# A helical minibinder against an archaeal DUF2283 protein

A tyrosine sits between two aspartates in a loop of the target, an archaeal DUF2283 domain-containing protein. Beside it lies a sheet bearing both hydrophobic and charged side chains, which the 71-residue binder meets mainly with helices 1 and 3. All structures and outcomes here are computed, and none is measured.

Target: MDVKTKIYYDKDYDQLLISQKQENEKIKHNFMFDDFTISLTGSGKIVAIEVFSASEYLDEMGINSKTLENIQSAEIIIEPKRDFIFIGFMIHSNLITKEGQIRVPLATLPRDYIKA

Starting binder: MASEIARELAERIVRRYVFFGLVESEDLRPVFDEAMDELRGFDFDDGSRKALRDYARLAAQVRNRFLAENQ

Here is the predicted structure of the unmutated complex.
Amino acid sequence: MDVKTKIYYDKDYDQLLISQKQENEKIKHNFMFDDFTISLTGSGKIVAIEVFSASEYLDEMGINSKTLENIQSAEIIIEPKRDFIFIGFMIHSNLITKEGQIRVPLATLPRDYIKA
Amino acid sequence: MASEIARELAERIVRRYVFFGLVESEDLRPVFDEAMDELRGFDFDDGSRKALRDYARLAAQVRNRFLAENQ
């Protein structure tokens, strides 16, 4: 596994967790929107994302239950844009790679959290 | 009955959060026990997928509130 992103899908709760949090980092803020939560450090770095009802939310992107139940690794890219934060992720499952994205409008976040 | 199911669900979610480093310890169990009291009205009888999804969302809300209060 060359990517340091932790990823876990809980099929009972239909919940996807993606984390890049290091042991020396501490989550200070969490913001819940619609079907996901973003976890941030005190410096405003996004280090974890939880997706609720993941098989339904991500199905529009081609990431269905079969993909989620067979995850081998993932990569996540977080890029602040002018009006939103772009959260792109690639999920590697059964030799197939699927791509997804989440866009978080900056208007819904405290201003201190526009950095990745 | 309902409290037993809700307690088991809270313990599973707390253990998962600790395992992924999203919380620092299982000291959050009392906070999740408080969330259990709020969930006593939920229908857990058949362990439906909707009930489990709703609980997962509530557990995250409890975690978020606890972290905000214990900076």

Every change is in the binder. Each mutant is built on, and compared with, the reference: the best design so far.

## Against the target's sheet

The first change is Q61E, in helix 3, where the glutamine rests on target M32. The binder's predicted hold on the target is stronger. Glutamate keeps that contact, and binder F19 now reaches target K6. No new salt bridge appears, so the contacts do not clearly explain the gain. This mutant becomes the reference.

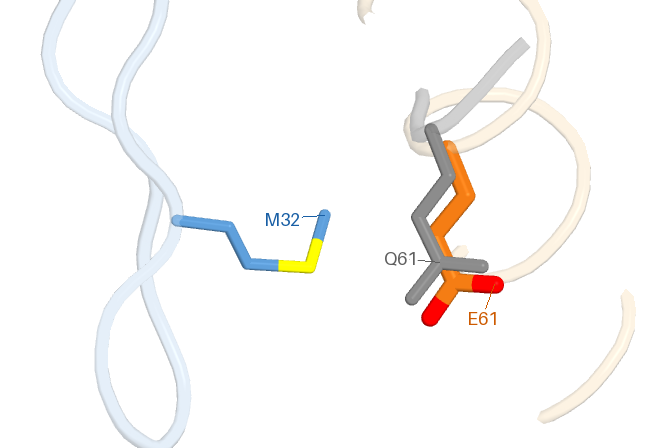
Q61E beside target M32, with the old side chain gray, the new one orange and target residues blue. In every panel, a dashed line is a polar contact in that particular model; only those that persist from model to model count as bonds in the text.

Next come L9F, F20L and L67I. In helix 1, L9 lies against target Y13 and makes a backbone hydrogen bond to it, while F20 covers target K6, I7, Y8, L17 and S19. L67, in helix 3, grazes target N30. The model returns greatly impaired binding, with no reliable placement of the binder. A ring at 9 may crowd the tyrosine, or leucine at 20 may fill its patch poorly, but the changes cannot be separated. The reference stands.

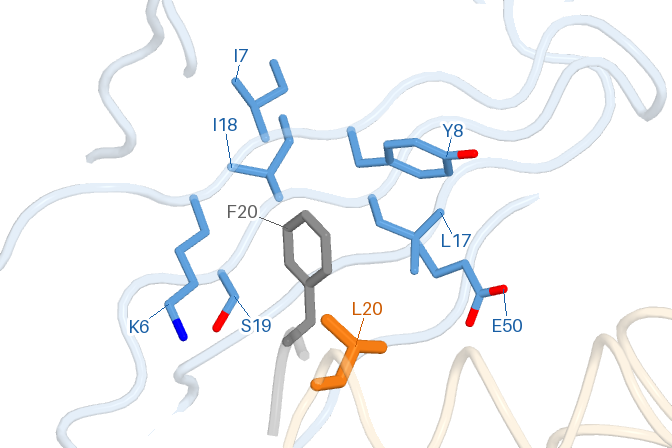
F20L with target K6, I7, Y8, L17, I18, S19 and E50.

F20M, N64V and L67T revisit two of those positions and add N64, which leans on target N30 from helix 3. The mutant is predicted to enhance affinity. M20 keeps most of the old patch, adds target I18 and makes a backbone hydrogen bond to target S19. V64 spans target N30 and M32, while T67 only brushes the nearby surface. Binder Y17 picks up target L17 and E50, and binder R63 hydrogen-bonds to target N30, although binder F19 and L22 lose contacts. Flexible methionine and nonpolar valine may fit the sheet more closely, but the credit belongs to the set. All three carry forward.

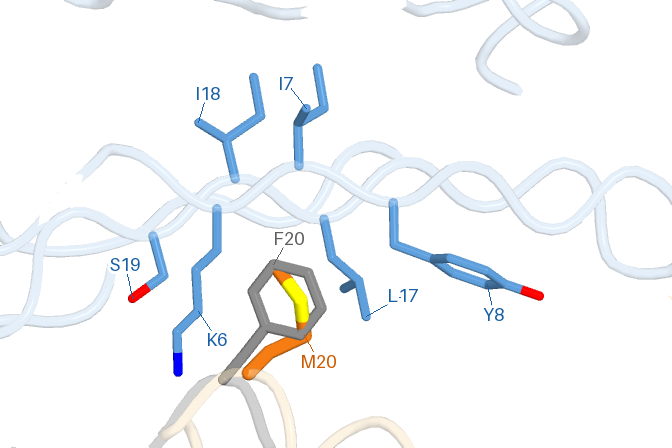
F20M with target K6, I7, Y8, L17, I18 and S19.

## Helix 3 and the tail

A56W replaces an alanine that sits against target Y13. The computed call is that binding is sharply down, and the complex has no dependable pose. The helix probably lies too close to the target here to admit an indole ring. Alanine stays.

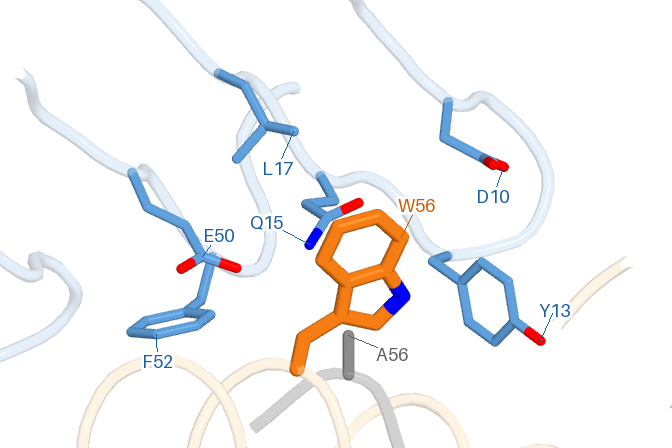
A56W laid onto the reference pose, with target D10, Y13, Q15, L17, E50 and F52.

Q71S shortens the binder's terminal residue, which lies on target K28. Binding holds about steady, per the model. Serine keeps the contact and hydrogen-bonds to that lysine's backbone, and binder T67 settles against the same residue. A mobile chain end may gain little from such a bond. The reference is unchanged.

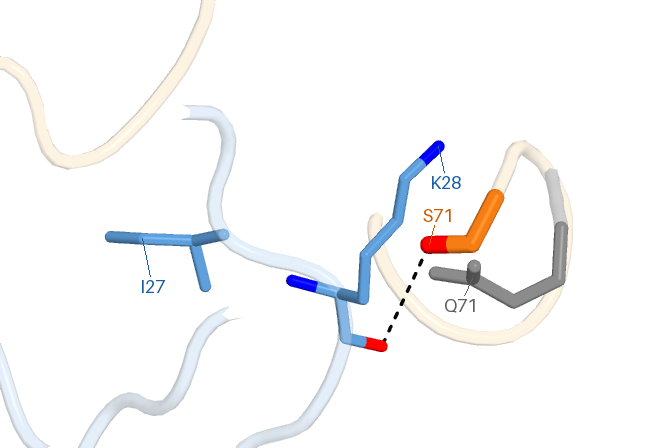
Q71S near target I27 and K28.

R57S replaces an arginine that forms a salt bridge with target D35 and lies across target F52. This mutant is predicted to be a much weaker binder than the reference, and its placement is uncertain. Serine has neither the charge for the aspartate nor the length to cover the ring, which likely explains the loss. Arginine stays.

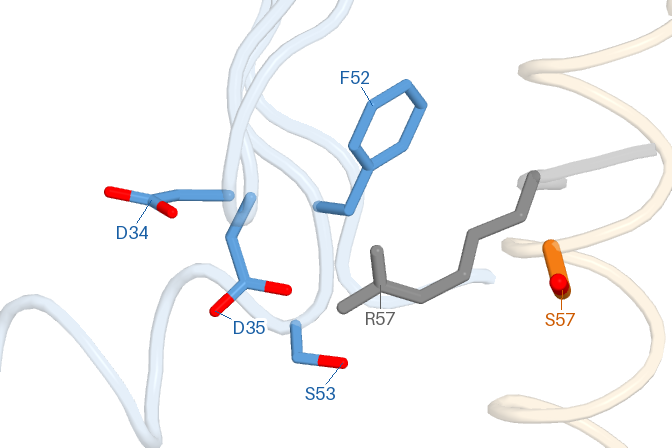
R57S laid onto the reference pose, with target D34, D35, F52 and S53.

A60G removes a methyl group that also touches target F52. The modelled hold on the target is essentially unchanged. Glycine only skims target M32, E50 and F52, while binder Y17 gains a hydrogen bond to target Q15 and binder E24 a salt bridge with target K21. Either the methyl contributes little or these shifts offset its loss. The change is not kept.

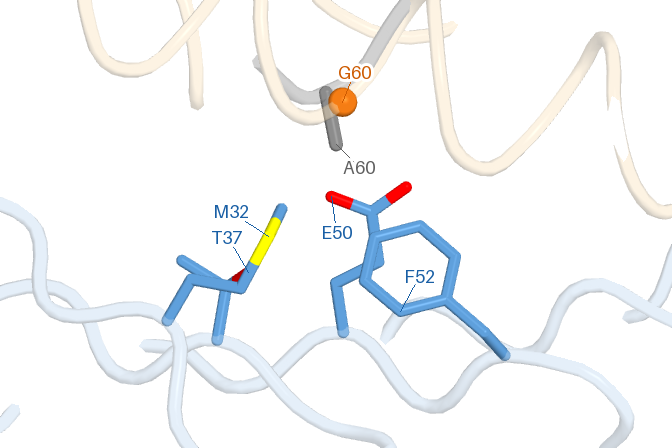
A60G with target M32, T37, E50 and F52.

## The target's tyrosines and K28

R16L alters a helix 1 arginine that both rests on and hydrogen-bonds to target Y8. The model reports roughly unaltered binding. Leucine loses the bond but still covers the ring, suggesting that nonpolar contact is enough here. The reference keeps R16.

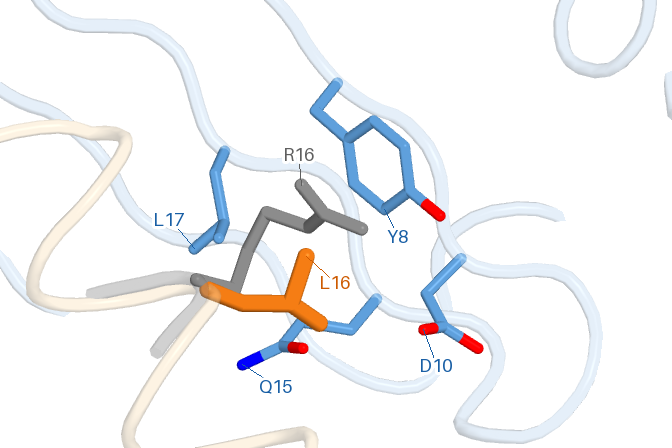
R16L with target Y8, D10, Q15 and L17.

L9S, R12K and Q71N arrive together. L9 and R12 both touch target Y13, R12 also pairs with target D10 and D12, and Q71 lies on target K28. The combination is predicted to preserve affinity. S9 hydrogen-bonds to the tyrosine and N71 to the lysine's backbone, whereas K12 loses both salt bridges and binder A56 slips off the tyrosine. Those bridges may be dispensable, or the new bonds may compensate. This mutant is set aside.

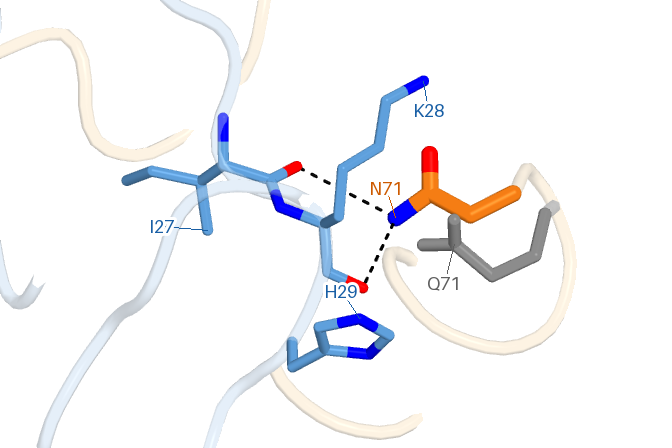
Q71N, one of this mutant's changes, with target I27, K28 and H29.

Q71N alone again shortens the amide lying on target K28. The computed call is that binding is flat. Asparagine adds a hydrogen bond to the lysine's backbone, as serine does, with no evident benefit. The reference stands.

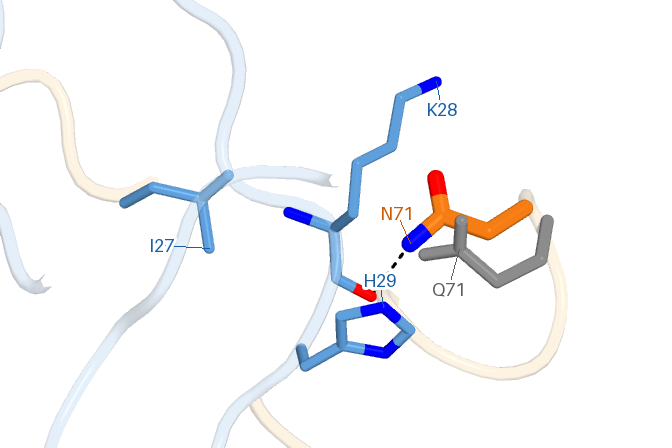
Q71N as a single change, with target I27, K28 and H29.

Y55H, in helix 3, swaps a ring that leans on target Y13 for a smaller one. Predicted binding stays about level. Histidine keeps the contact and adds a hydrogen bond, while binder R12 leaves the tyrosine and binder I13 reaches target Q15. Either ring seems adequate, and Y55 stays.

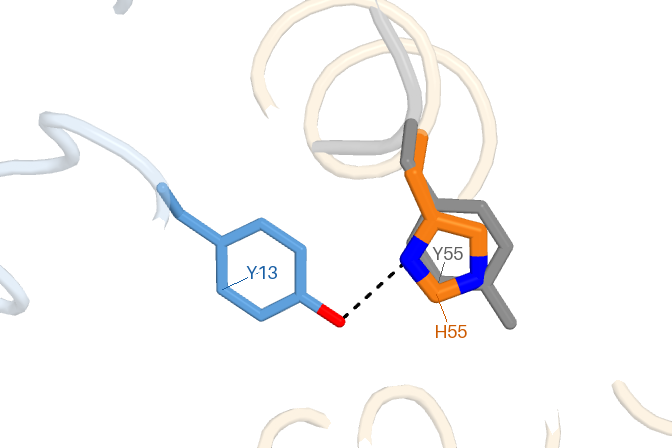
Y55H beside target Y13.

The next mutant combines L9S, D45V and Q71S. L9 touches target Y13 and Q71 touches target K28, while D45, in a binder loop, has no lasting contact. It is modelled as a stronger binder than the reference. S9 hydrogen-bonds to the tyrosine, S71 stays on the lysine and binder T67 joins it, but V45 remains away from the target. Q71S is neutral alone and L9S appears in an earlier neutral mutant, so D45V may matter, perhaps through loop shape or one less negative charge. No mutant isolates it. All three enter the reference.

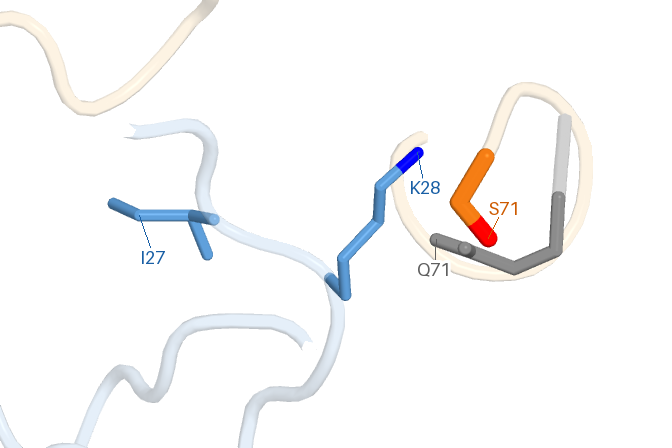
Q71S, one of this mutant's changes, with target I27 and K28.

## Around the target's acidic residues

L52A, R53K and R57Y all fall in helix 3. L52 lies on target D12 and Y13. R53 forms salt bridges with target D14 and E56 and hydrogen-bonds to target S55, while R57 engages target D34, D35 and F52. The predicted hold is far weaker, and no trustworthy pose emerges. Losing R57 fits the R57S result, but reduced packing at 52 or lysine's narrower hydrogen-bonding options at 53 could also contribute. None is kept.

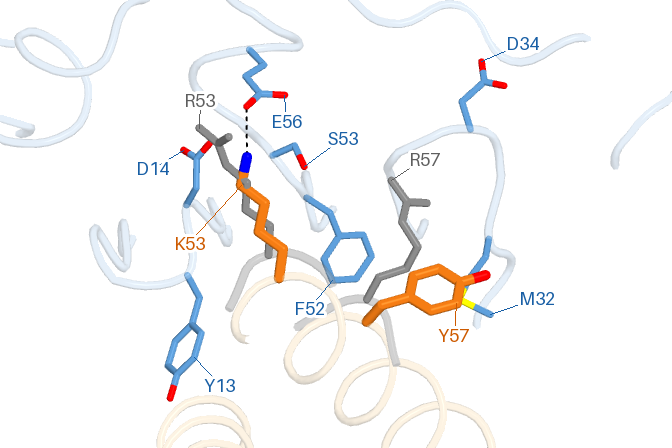
R53K and R57Y with target Y13, D14, M32, D34, F52, S53 and E56.

R49E reverses the charge of a helix 3 residue that pairs with target D14 and hydrogen-bonds to the backbone of target K11. The model gives severely impaired binding and cannot place the binder with confidence. Glutamate can supply neither interaction and is probably repelled by this aspartate-rich loop. R49 stays.

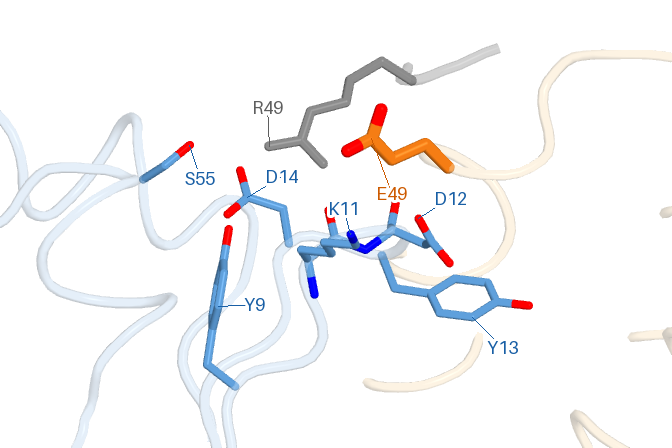
R49E laid onto the reference pose, with target Y9, K11, D12, Y13, D14 and S55.

Y17W, L22K and E61K follow. Binder Y17, in helix 1, rests on target L17 and E50 and hydrogen-bonds to the latter. Binder loop residue L22 also touches target L17, and E61 touches target M32. The mutant is predicted to lower affinity greatly. W17 makes only glancing contact and loses the hydrogen bond. K22 touches target L17 and I27 and bonds to target S39, and K61 stays on the methionine, but binder R63 loses target N30 and binder V64 loses target M32. A poorly fitting indole or a charge against hydrophobic residues could be responsible, though neither is tested alone. The reference stands.

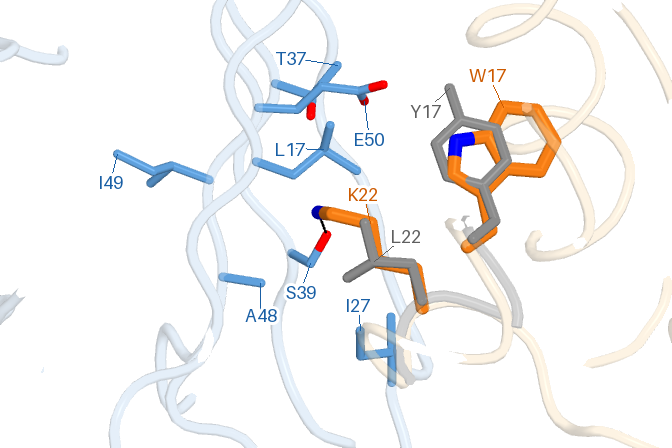
L22K and Y17W with target L17, I27, T37, S39, A48, I49 and E50.

R12Q, L22E and R53N alter R12's salt bridges with target D10 and D12, L22's contact with target L17, and R53's salt bridges with target D14 and E56. The computed call is that binding is far down, with the pose left unresolved. Removing two positive charges and adding a negative one plausibly suits this acidic surface badly, though the individual shares are unknown. All three are dropped.

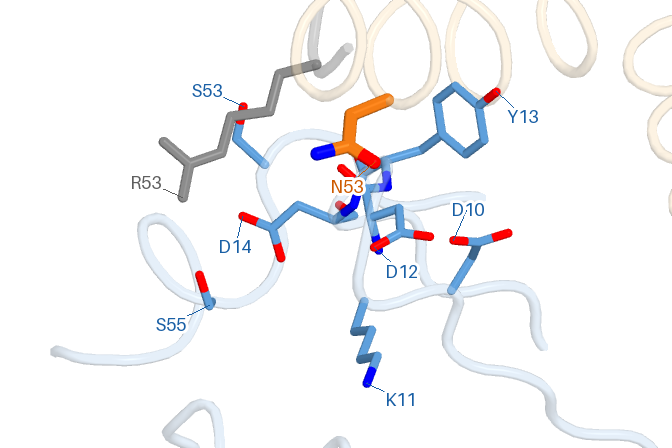
R53N laid onto the reference pose, with target D10, K11, D12, Y13, D14, S53 and S55.

## Helix 2

E38A replaces a glutamate that has no persistent contact with the target. Binding rises, per the model. Alanine makes no steady contact either, although binder L22 now touches target A48. The effect is presumably indirect, perhaps through alanine's preference for helices or reduced negative charge. The change is kept.

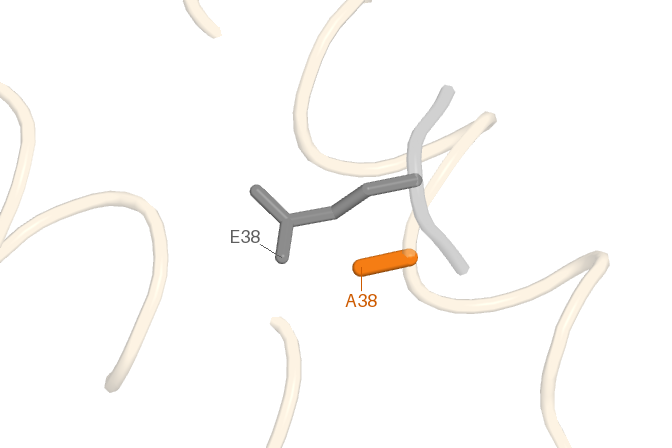
E38A, with no target residue close enough to be drawn.

## What the target wants

The E38A mutant is the best design overall, carrying L9S, F20M, E38A, D45V, Q61E, N64V, L67T and Q71S. It is predicted to bind far better than the starting design, with a confidently modelled interface.

Final binder: MASEIARESAERIVRRYVFMGLVESEDLRPVFDEAMDALRGFDFVDGSRKALRDYARLAAEVRVRFTAENS

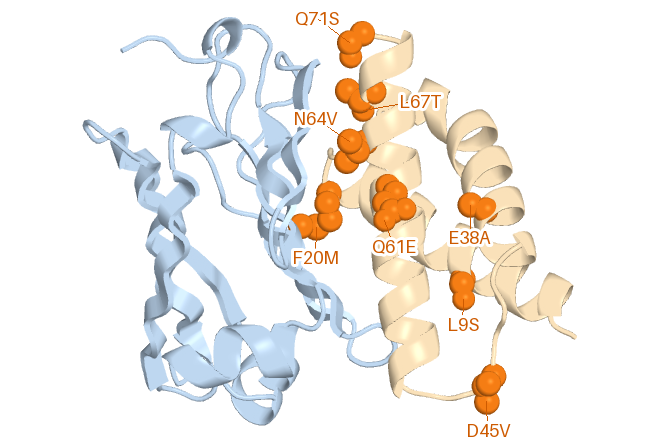
The final complex, with the target pale blue, the binder pale orange and side chains that differ from the start as orange spheres.

The predictions favor arginines on helix 3 facing the target's acids: R49 at target D14, and R57 at target D35 and F52. R53, between target D14 and E56, probably belongs with them, although it is only changed in combination. Around target Y13, the favored design has a small residue at binder position 56, leucine at 52, serine at 9 and a ring at 55.

On the sheet, the predictions favor glutamate over glutamine at 61 and, with less certainty about each, methionine at 20, valine at 64, tyrosine at 17 and leucine at 22. Positions 16, 60 and 71 tolerate the changes tried. Removing acids away from the interface helps at 38 and possibly at 45. The clearest things to avoid in these models are a bulky ring at 56, a negative charge at 49 and the loss of arginine at 57.